The target is a bacterial DUF5615 domain-containing protein: MASFYANENFPLQVVEHLRALGHDVLTSHDAGQANQAIPDEEVLDYATNVGRIVVTLNRRDFILLHRRHPNHAGIVVCTVDADFSGQAQRVRDAVCAVEGMRSQLVRVNRPS

The starting binder is a nanobody, numbered sequentially along its chain: EVQLVESGGGLVQAGGSLRLSCVASGITVSGRWMAWYRQPPGNERDWVATIGRRYINYADSVKGRFTVSRDNAKNTLYLQMNSLEPEDTATYYCWDLQNLIWGQGTLVTVSS

Structure prediction before any mutation:
């Protein structure tokens, strides 16, 4: 099972579903980083230092960060999706489809 | 086995200064994501400052008056508090953001 860091704007409902699937998810609130306006580069640095995959809705900025700083523990970029259970399952499936998330960025899109 | 021990609290007059220390064992403070929090009497814990590998930020209420720093040789995190006000009265806690471990706290009382 994978370990995640959910940045501040990631939906708590998806976090709860990921936890129900057996994943270890640390939120920005759990880490004492909520409401600090931490730059995305520092979010990635923190997650890397604690060995966690970033899960985020902030696709553009994290795709650019991946290109500039590829040595990280993994990034999952999601689109907004009201199907929280389905999004959690697709995150699980995307991570499981990769042989290790180190230095990888995977995309999880809402089904049409 | 990870321990954080705060010290340096005490009674100080408004306008005065104190330096708090957080001595760590079981971890190395150099480059580590750590924070200071405080708990005013009868209130919840409030964020004060965060220090990461290359990141430092402060709560608005203390910005310009408080400075976080490290002494790697002593494995110690510091909080320099200047221009103290009665509203700064609290128990101050050191927090290891990587293991999510709190220290025991040190009481600061600022008299008018």
């Amino acid at each position: 099972m994978a370990s995640f860091y959910a940045n501040e704007n990631f939906p708590l409902q998806v976090v709860e579903h990921l936890r129900a699937l057996g994943h270890d998810v640390l939120t920005s609130h759990d880490a004492g980083q909520a409401n600090q306006a931490i730059p995305d580069e520092e979010v990635l640095d923190y997650a890397t230092n604690v060995g966690r995959i970033v899960v985020t809705l902030n696709r553009r900025d994290f795709i650019l960060l991946h290109r500039r700083h590829p040595n990280h523990a993994g990034i999952v970029v999601c689109t907004v999706d009201a199907d929280f259970s389905g999004q959690a399952q697709r995150v699980r499936d995307a991570v499981c489809a990769v042989e290790g998330m180190r230095s990888q960025l995977v995309r999880v899109n809402r089904p049409s | 086995e990870v321990q954080l021990v705060e010290s340096g609290g005490g009674l100080v007059q408004a306008g005065g200064s104190l330096r708090l220390s957080c001595v760590a064992s079981g971890i190395t403070v150099s480059g580590r994501w750590m924070a200071w929090y405080r708990q005013p009497p009868g209130n919840e814990r409030d964020w004060v400052a965060t220090i990461g590998r290359r990141y430092i930020n402060y709560a608005d209420s203390v910005k310009g008056r408080f400075t976080v720093s490290r002494d790697n040789a002593k494995n110690t995190l510091y909080l320099q508090m200047n221009s103290l006000e009665p509203e700064d009265t609290a128990t101050y806690y050191c927090w290891d953001l990587q293991n999510l471990i709190w220290g025991q706290g040190t009481l600061v009382t600022v008299s008018s």

The site joins a target loop, including Q33, Q36, I38 and P39, to a helix bearing acidic E42 and D45, then Y46, N49 and V50. Nobody has measured binding here: every structure and outcome is a computed prediction. Each candidate is compared with the parent sequence, the best design so far.

## Lysine at 55

The binder's Y55, in CDR2, rests against the target's I38, P39 and E42. What does Y55K do? It is predicted to destabilize the complex severely, leaving no reliable placement. Lysine could pair with E42, but probably cannot replace a ring's broad surface.

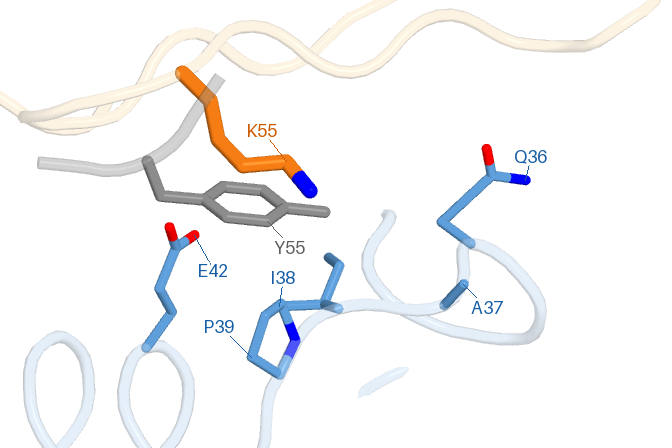
Y55K near the target's I38, P39 and E42, with the old side chain gray, the new orange and target residues blue. These views use one predicted model apiece and draw its polar contacts as dashes; only those that persist from model to model count as bonds in the text.

## Valine at 54

The binder's R54, also in CDR2, forms salt bridges with the target's E41, E42 and D45. How does R54V fare? It underperforms in silico, and its placement is uncertain. Losing positive charge beside an acidic patch is the likely cost.

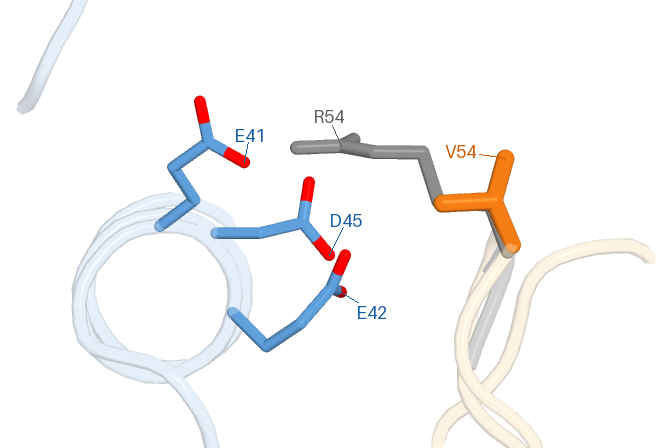
R54V near the target's E41, E42 and D45.

## Tyrosine at 97

In CDR3, the binder's L97 touches the target's Q33 and Y46, and its backbone hydrogen-bonds to Y46. What about L97Y? It is predicted to stabilize the complex and joins the parent sequence. Tyrosine keeps those contacts and reaches the target's A31, while the binder's R53 settles against D45. The wider coverage may explain the gain.

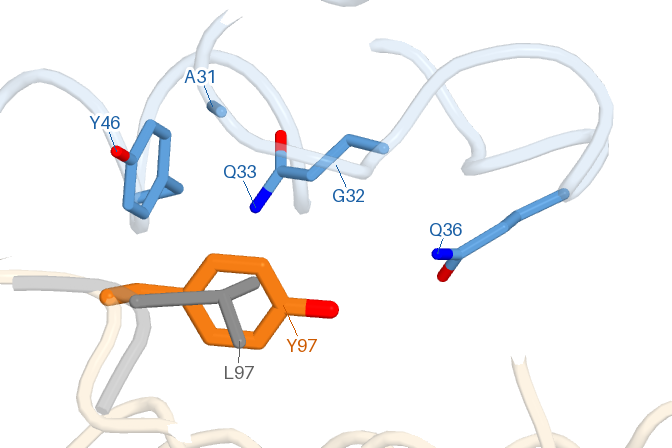
L97Y near the target's A31, Q33 and Y46.

## Serine at 55

Can Y55S trade the ring over the target's I38, P39 and E42 for a small hydroxyl-bearing side chain? The mutation is expected to hurt badly. No dependable binding mode emerges, suggesting that this patch needs the ring more than the hydroxyl.

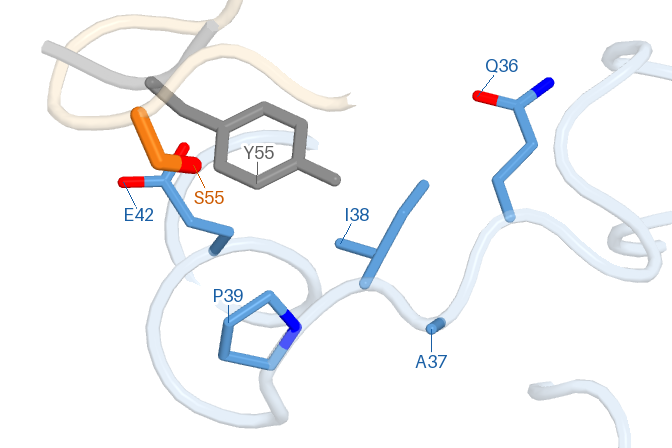
Y55S near the target's I38, P39 and E42.

## Tryptophan at 55

And if Y55W puts a larger ring on the same I38, P39 and E42? This candidate outperforms in silico and becomes the parent sequence. W55 additionally touches the target's A37, and the binder's Y97 gains a hydrogen bond to Q36. A broader aromatic face plausibly covers this largely nonpolar loop better.

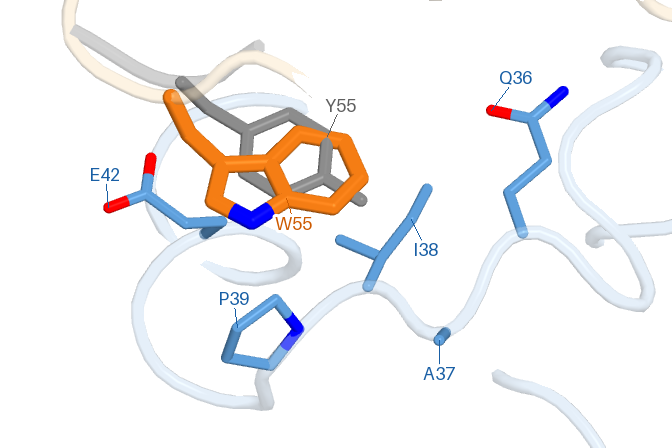
Y55W near the target's A37, I38, P39 and E42.

## Positions 52, 98 and 99

The binder's Q98 touches the target's V50, while G52 and N99 have no steady partner. What does G52S+Q98L+N99Y do? It is predicted to destabilize the complex. S52 hydrogen-bonds to E42, L98 still meets V50 and Y99 finds nothing. Elsewhere, the binder's W33, R53 and R54 lose contacts with N49, D45 and E41, respectively. No single mutation can be blamed.

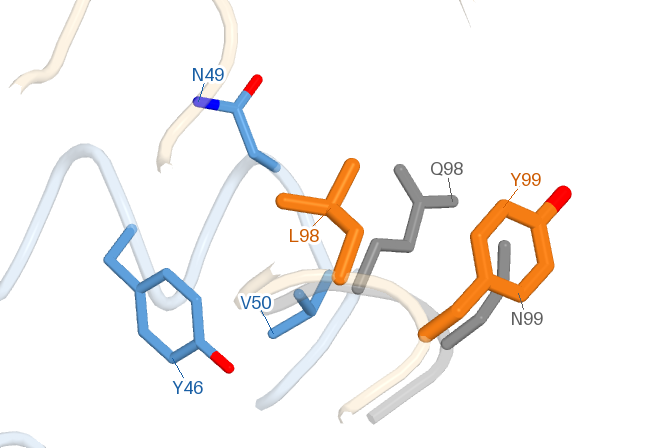
Q98L and N99Y near the target's Y46, N49 and V50.

## Positions 55, 98 and 99

W55Y+Q98L+N99Y shrinks the ring covering the target's A37 to P39 and E42, and alters the V50 contact and its idle neighbor. What follows? The candidate underperforms heavily in silico, with no trustworthy placement. Giving up tryptophan probably contributes, though the mutations are not separated.

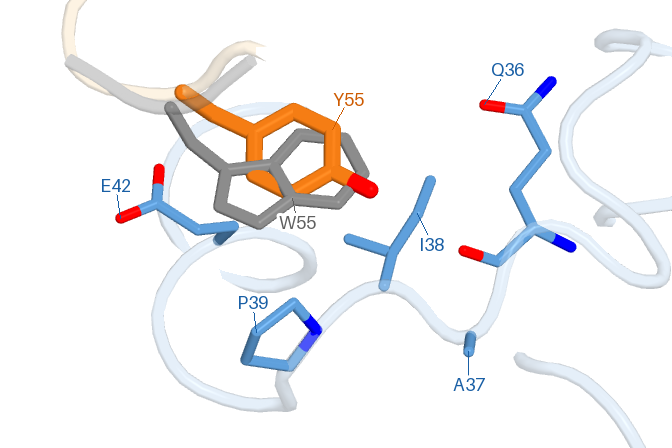
W55Y near the target's A37, I38, P39 and E42.

## Leucine at 97

The binder's Y97 now contacts the target's A31, Q33, Q36 and Y46. What happens on reverting it with Y97L? The prediction is about level, and the parent sequence stays. Leucine retains Q33 and Y46, backbone bond included, while the binder's W33 and W55 shed some contacts. With W55 present, tyrosine's extra reach seems dispensable.

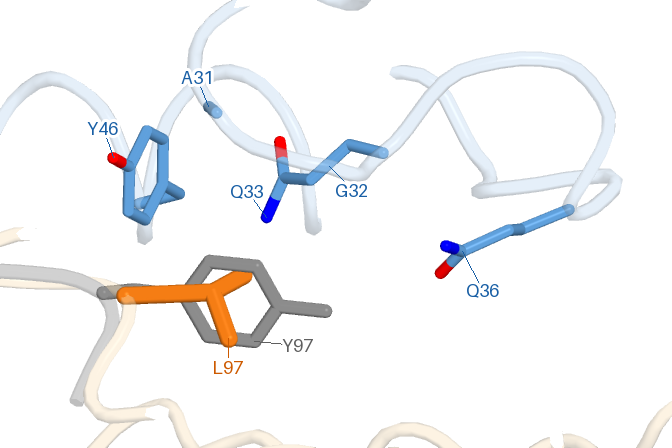
Y97L near the target's A31, Q33, Q36 and Y46.

## Lysine at 54

R54K changes the group bridging to the target's E41, E42 and D45 but keeps its charge. Does it matter? Hardly, in silico, and R54 is retained. Lysine makes no steady contact, so nearby positive charge may count for more than particular salt bridges.

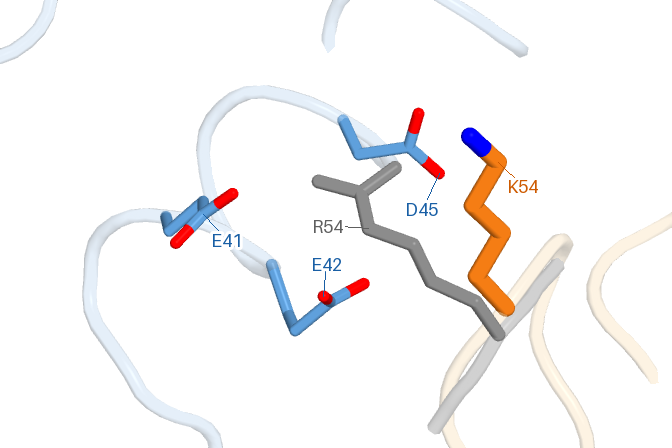
R54K near the target's E41, E42 and D45.

## Positions 50, 55 and 97

The binder's T50 and Y97 hydrogen-bond to the target's Q36, and W55 covers the adjoining loop. How does T50V+W55Y+Y97H fare? It is expected to hurt greatly, and the model cannot place it with confidence. Valine lacks threonine's hydroxyl and both rings shrink, so several losses may combine.

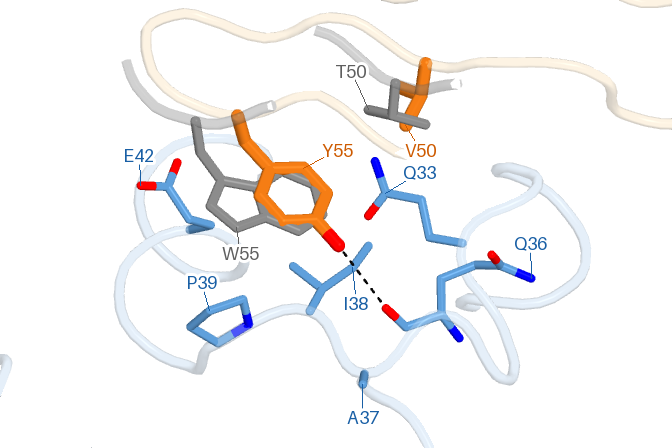
T50V and W55Y near the target's Q36, I38, P39 and E42.

## Tyrosine at 54

Can R54Y put a polar ring in place of the salt bridges to the target's E41, E42 and D45? The candidate underperforms in silico. Tyrosine only grazes E42 and D45. Like valine, and unlike lysine, it is uncharged, which supports the electrostatic reading.

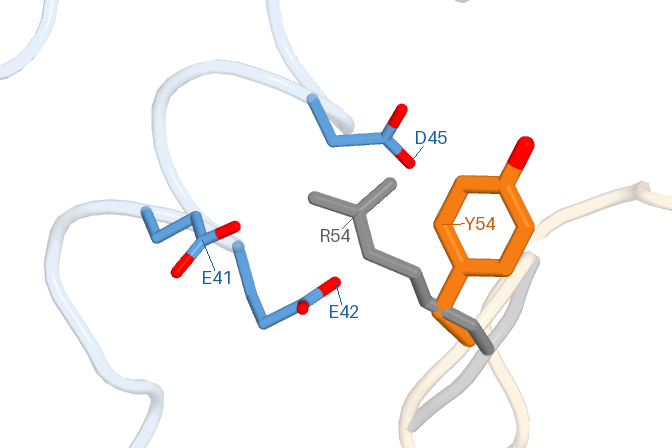
R54Y near the target's E41, E42 and D45.

## Positions 97, 98 and 99

Y97L+Q98K+N99G rewrites the CDR3 stretch lying along the target's A31, Q33, Q36, Y46 and V50. Which way does it go? It is predicted to destabilize the complex. L97 keeps Q33 and Y46, K98 meets V50, G99 touches nothing steadily, and the binder's W55 loses A37. Since Y97L alone is neutral, suspicion falls on a charge beside nonpolar V50 or a loop loosened by glycine.

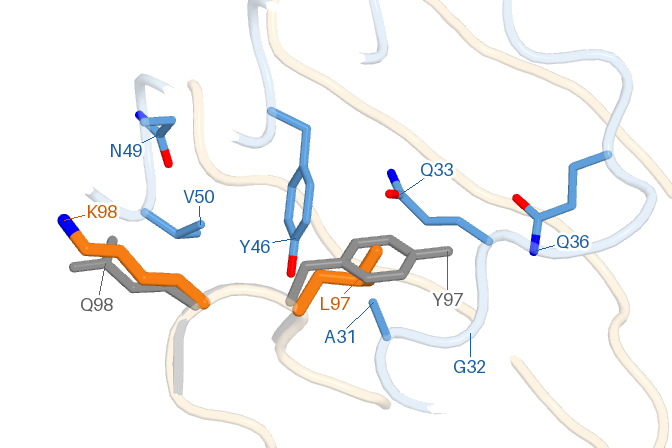
Y97L and Q98K near the target's Q33, Y46 and V50.

## Positions 54 and 57

The binder's N57 hydrogen-bonds to the backbone of the target's Q36, and R54 faces the acidic patch. What does R54K+N57M do? It underperforms by a wide margin in silico, with no credible placement. R54K alone is tolerated, which points to methionine, perhaps too bulky here, or to the combination.

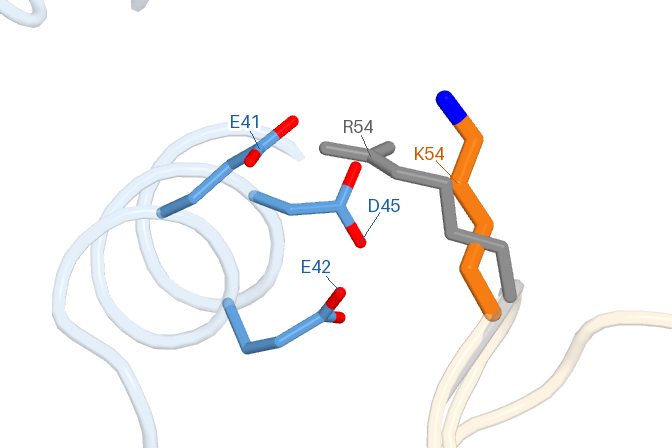
R54K near the target's E41, E42 and D45.

## Positions 52, 97 and 98

G52S+Y97L+Q98L alters the binder's partnerless G52, the ring spanning the target's A31, Q33, Q36 and Y46, and the V50 contact. What is the net effect? It is expected to help, and all three mutations are kept. S52 hydrogen-bonds to E42, L97 holds Q33 and Y46, and L98 spreads over Y46, N49 and V50. The binder's W47 gains a hydrogen bond to Q36, though some other contacts lapse. G52S and Q98L underperformed alongside Y97 and Y99, so context appears to matter.

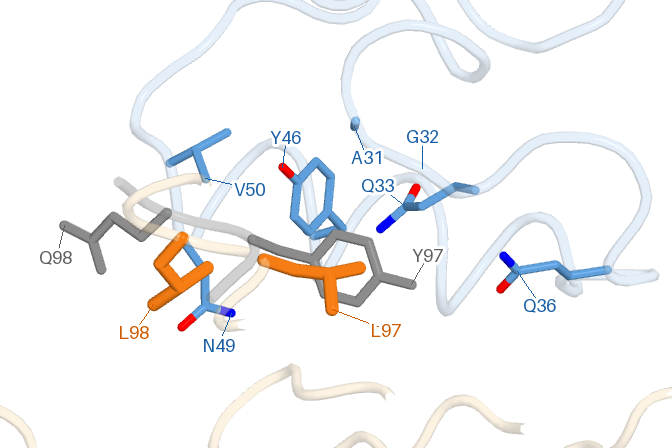
Y97L and Q98L near the target's Q33, Y46, N49 and V50.

## Positions 50, 52 and 97

The binder's T50, S52 and L97 hydrogen-bond to the target's Q36, E42 and Y46, respectively. What about T50S+S52L+L97I? It is predicted to destabilize the complex sharply, and no placement is convincing. Leucine cannot reproduce serine's bond to E42, although the other mutations may share the blame.

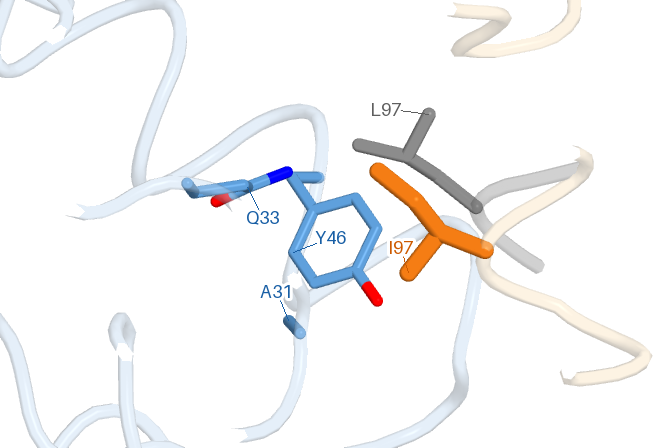
L97I, laid onto the earlier design's pose, near the target's A31, Q33 and Y46.

## Phenylalanine at 33

In CDR1, the binder's W33 lies against the target's I38, E42 and Y46 and hydrogen-bonds to D45. Can W33F do the same job? It is expected to hurt severely, leaving the binding mode unresolved. Phenylalanine is smaller and lacks the indole NH, and either loss could be responsible.

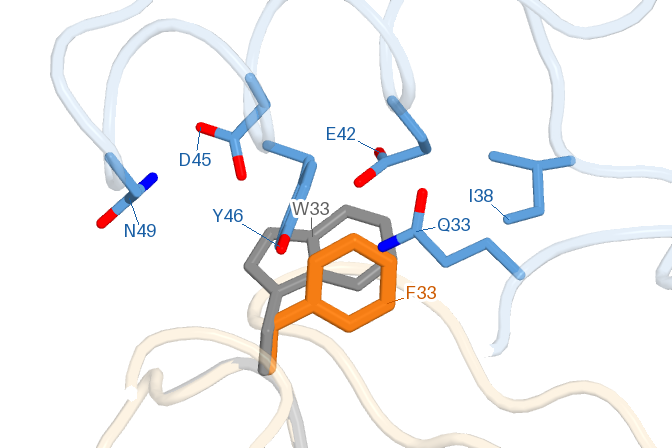
W33F, laid onto the earlier design's pose, near the target's I38, E42, D45 and Y46.

## Proline at 97

The binder's L97 touches the target's Q33 and Y46, with a backbone bond to the latter. What does L97P do? It outperforms in silico and is carried forward. Proline gives up Q33 but keeps both interactions with Y46. The binder's W33 now reaches Q33, and W95 meets A31. Proline may stiffen CDR3 in a useful shape while making room for these rings.

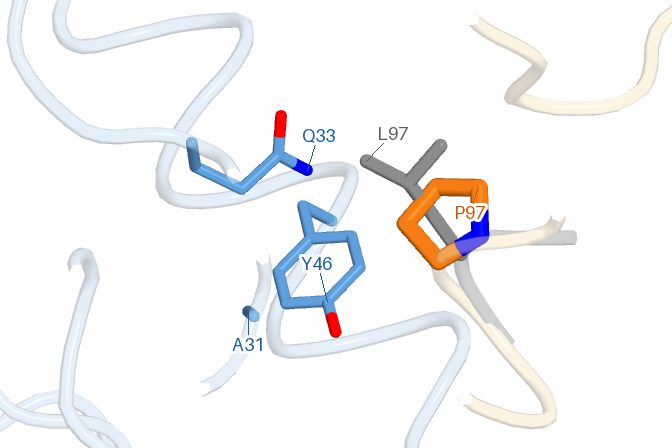
L97P near the target's A31, Q33 and Y46.

## Positions 33 and 100

The binder's W33 spans the target's Q33, I38, E42, D45 and Y46, while L100 only brushes L26, D30, A31 and Y46. How does W33Q+L100V fare? It is predicted to destabilize the complex greatly. Glutamine offers just a hydrogen bond to the target's Q33, V100 has no steady partner, and the binder's W55 trades E42 for Q36. Given W33F, losing tryptophan is the likelier cause.

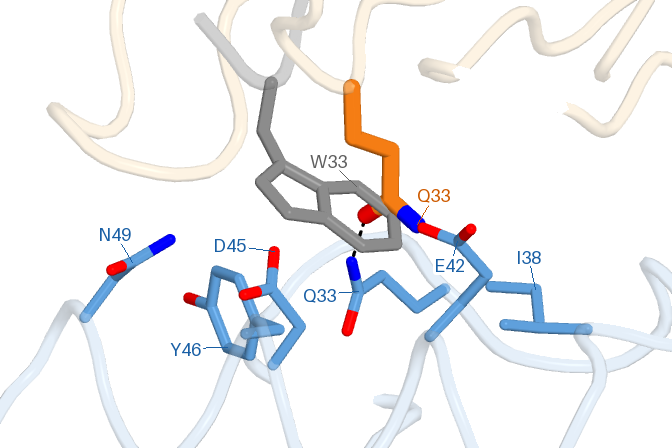
W33Q near the target's Q33, I38, E42, D45 and Y46.

## Positions 57 and 98

N57G+L98I removes the side chain bonded to the backbone of the target's Q36 and reshapes the one on Y46, N49 and V50. What happens? The pair is expected to help, and both mutations are kept. G57 makes no steady contact, and I98 touches only Y46 and V50. The contacts do not explain this gain, and neither mutation is isolated.

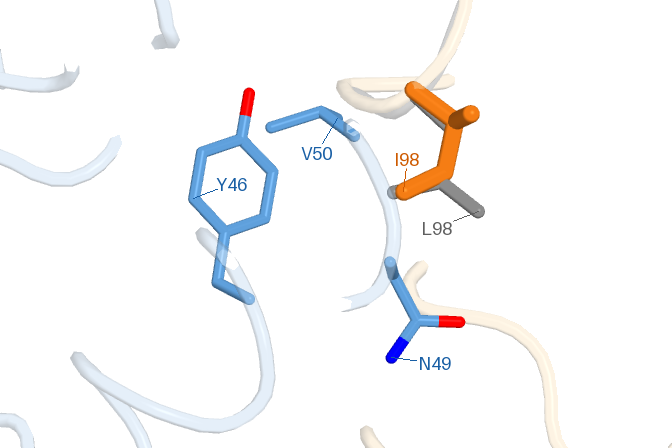
L98I near the target's Y46, N49 and V50.

## What this target wants

That candidate is the best overall. Carrying G52S+Y55W+N57G+L97P+Q98I, it far outperforms the start in silico, with a confidently predicted interface: EVQLVESGGGLVQAGGSLRLSCVASGITVSGRWMAWYRQPPGNERDWVATISRRWIGYADSVKGRFTVSRDNAKNTLYLQMNSLEPEDTATYYCWDPINLIWGQGTLVTVSS

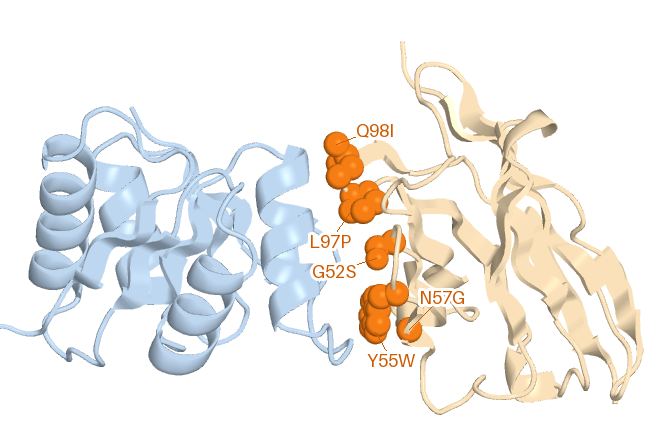
The final complex, with the target pale blue, the binder pale orange and side chains that differ from the start as orange spheres.

The predictions favor tryptophan at binder positions 33 and 55. W33 spans the target's loop and helix and hydrogen-bonds to D45, while W55 covers I38, P39 and E42. Polar groups surround them: the binder's Y37, W47 and T50 hydrogen-bond to Q36, and S52 to E42. In CDR3, W95 meets the target's A31, proline at 97 holds Y46, and a branched nonpolar residue at 98 covers Y46 and V50. Positive charge is favored at binder position 54, although R54 is not among the final steady contacts.

The predictions argue against smaller side chains at binder positions 33 and 55 and uncharged ones at 54. Methionine at 57, leucine at 52 and replacements at 50 or 99 also look risky, though they appear only alongside other mutations.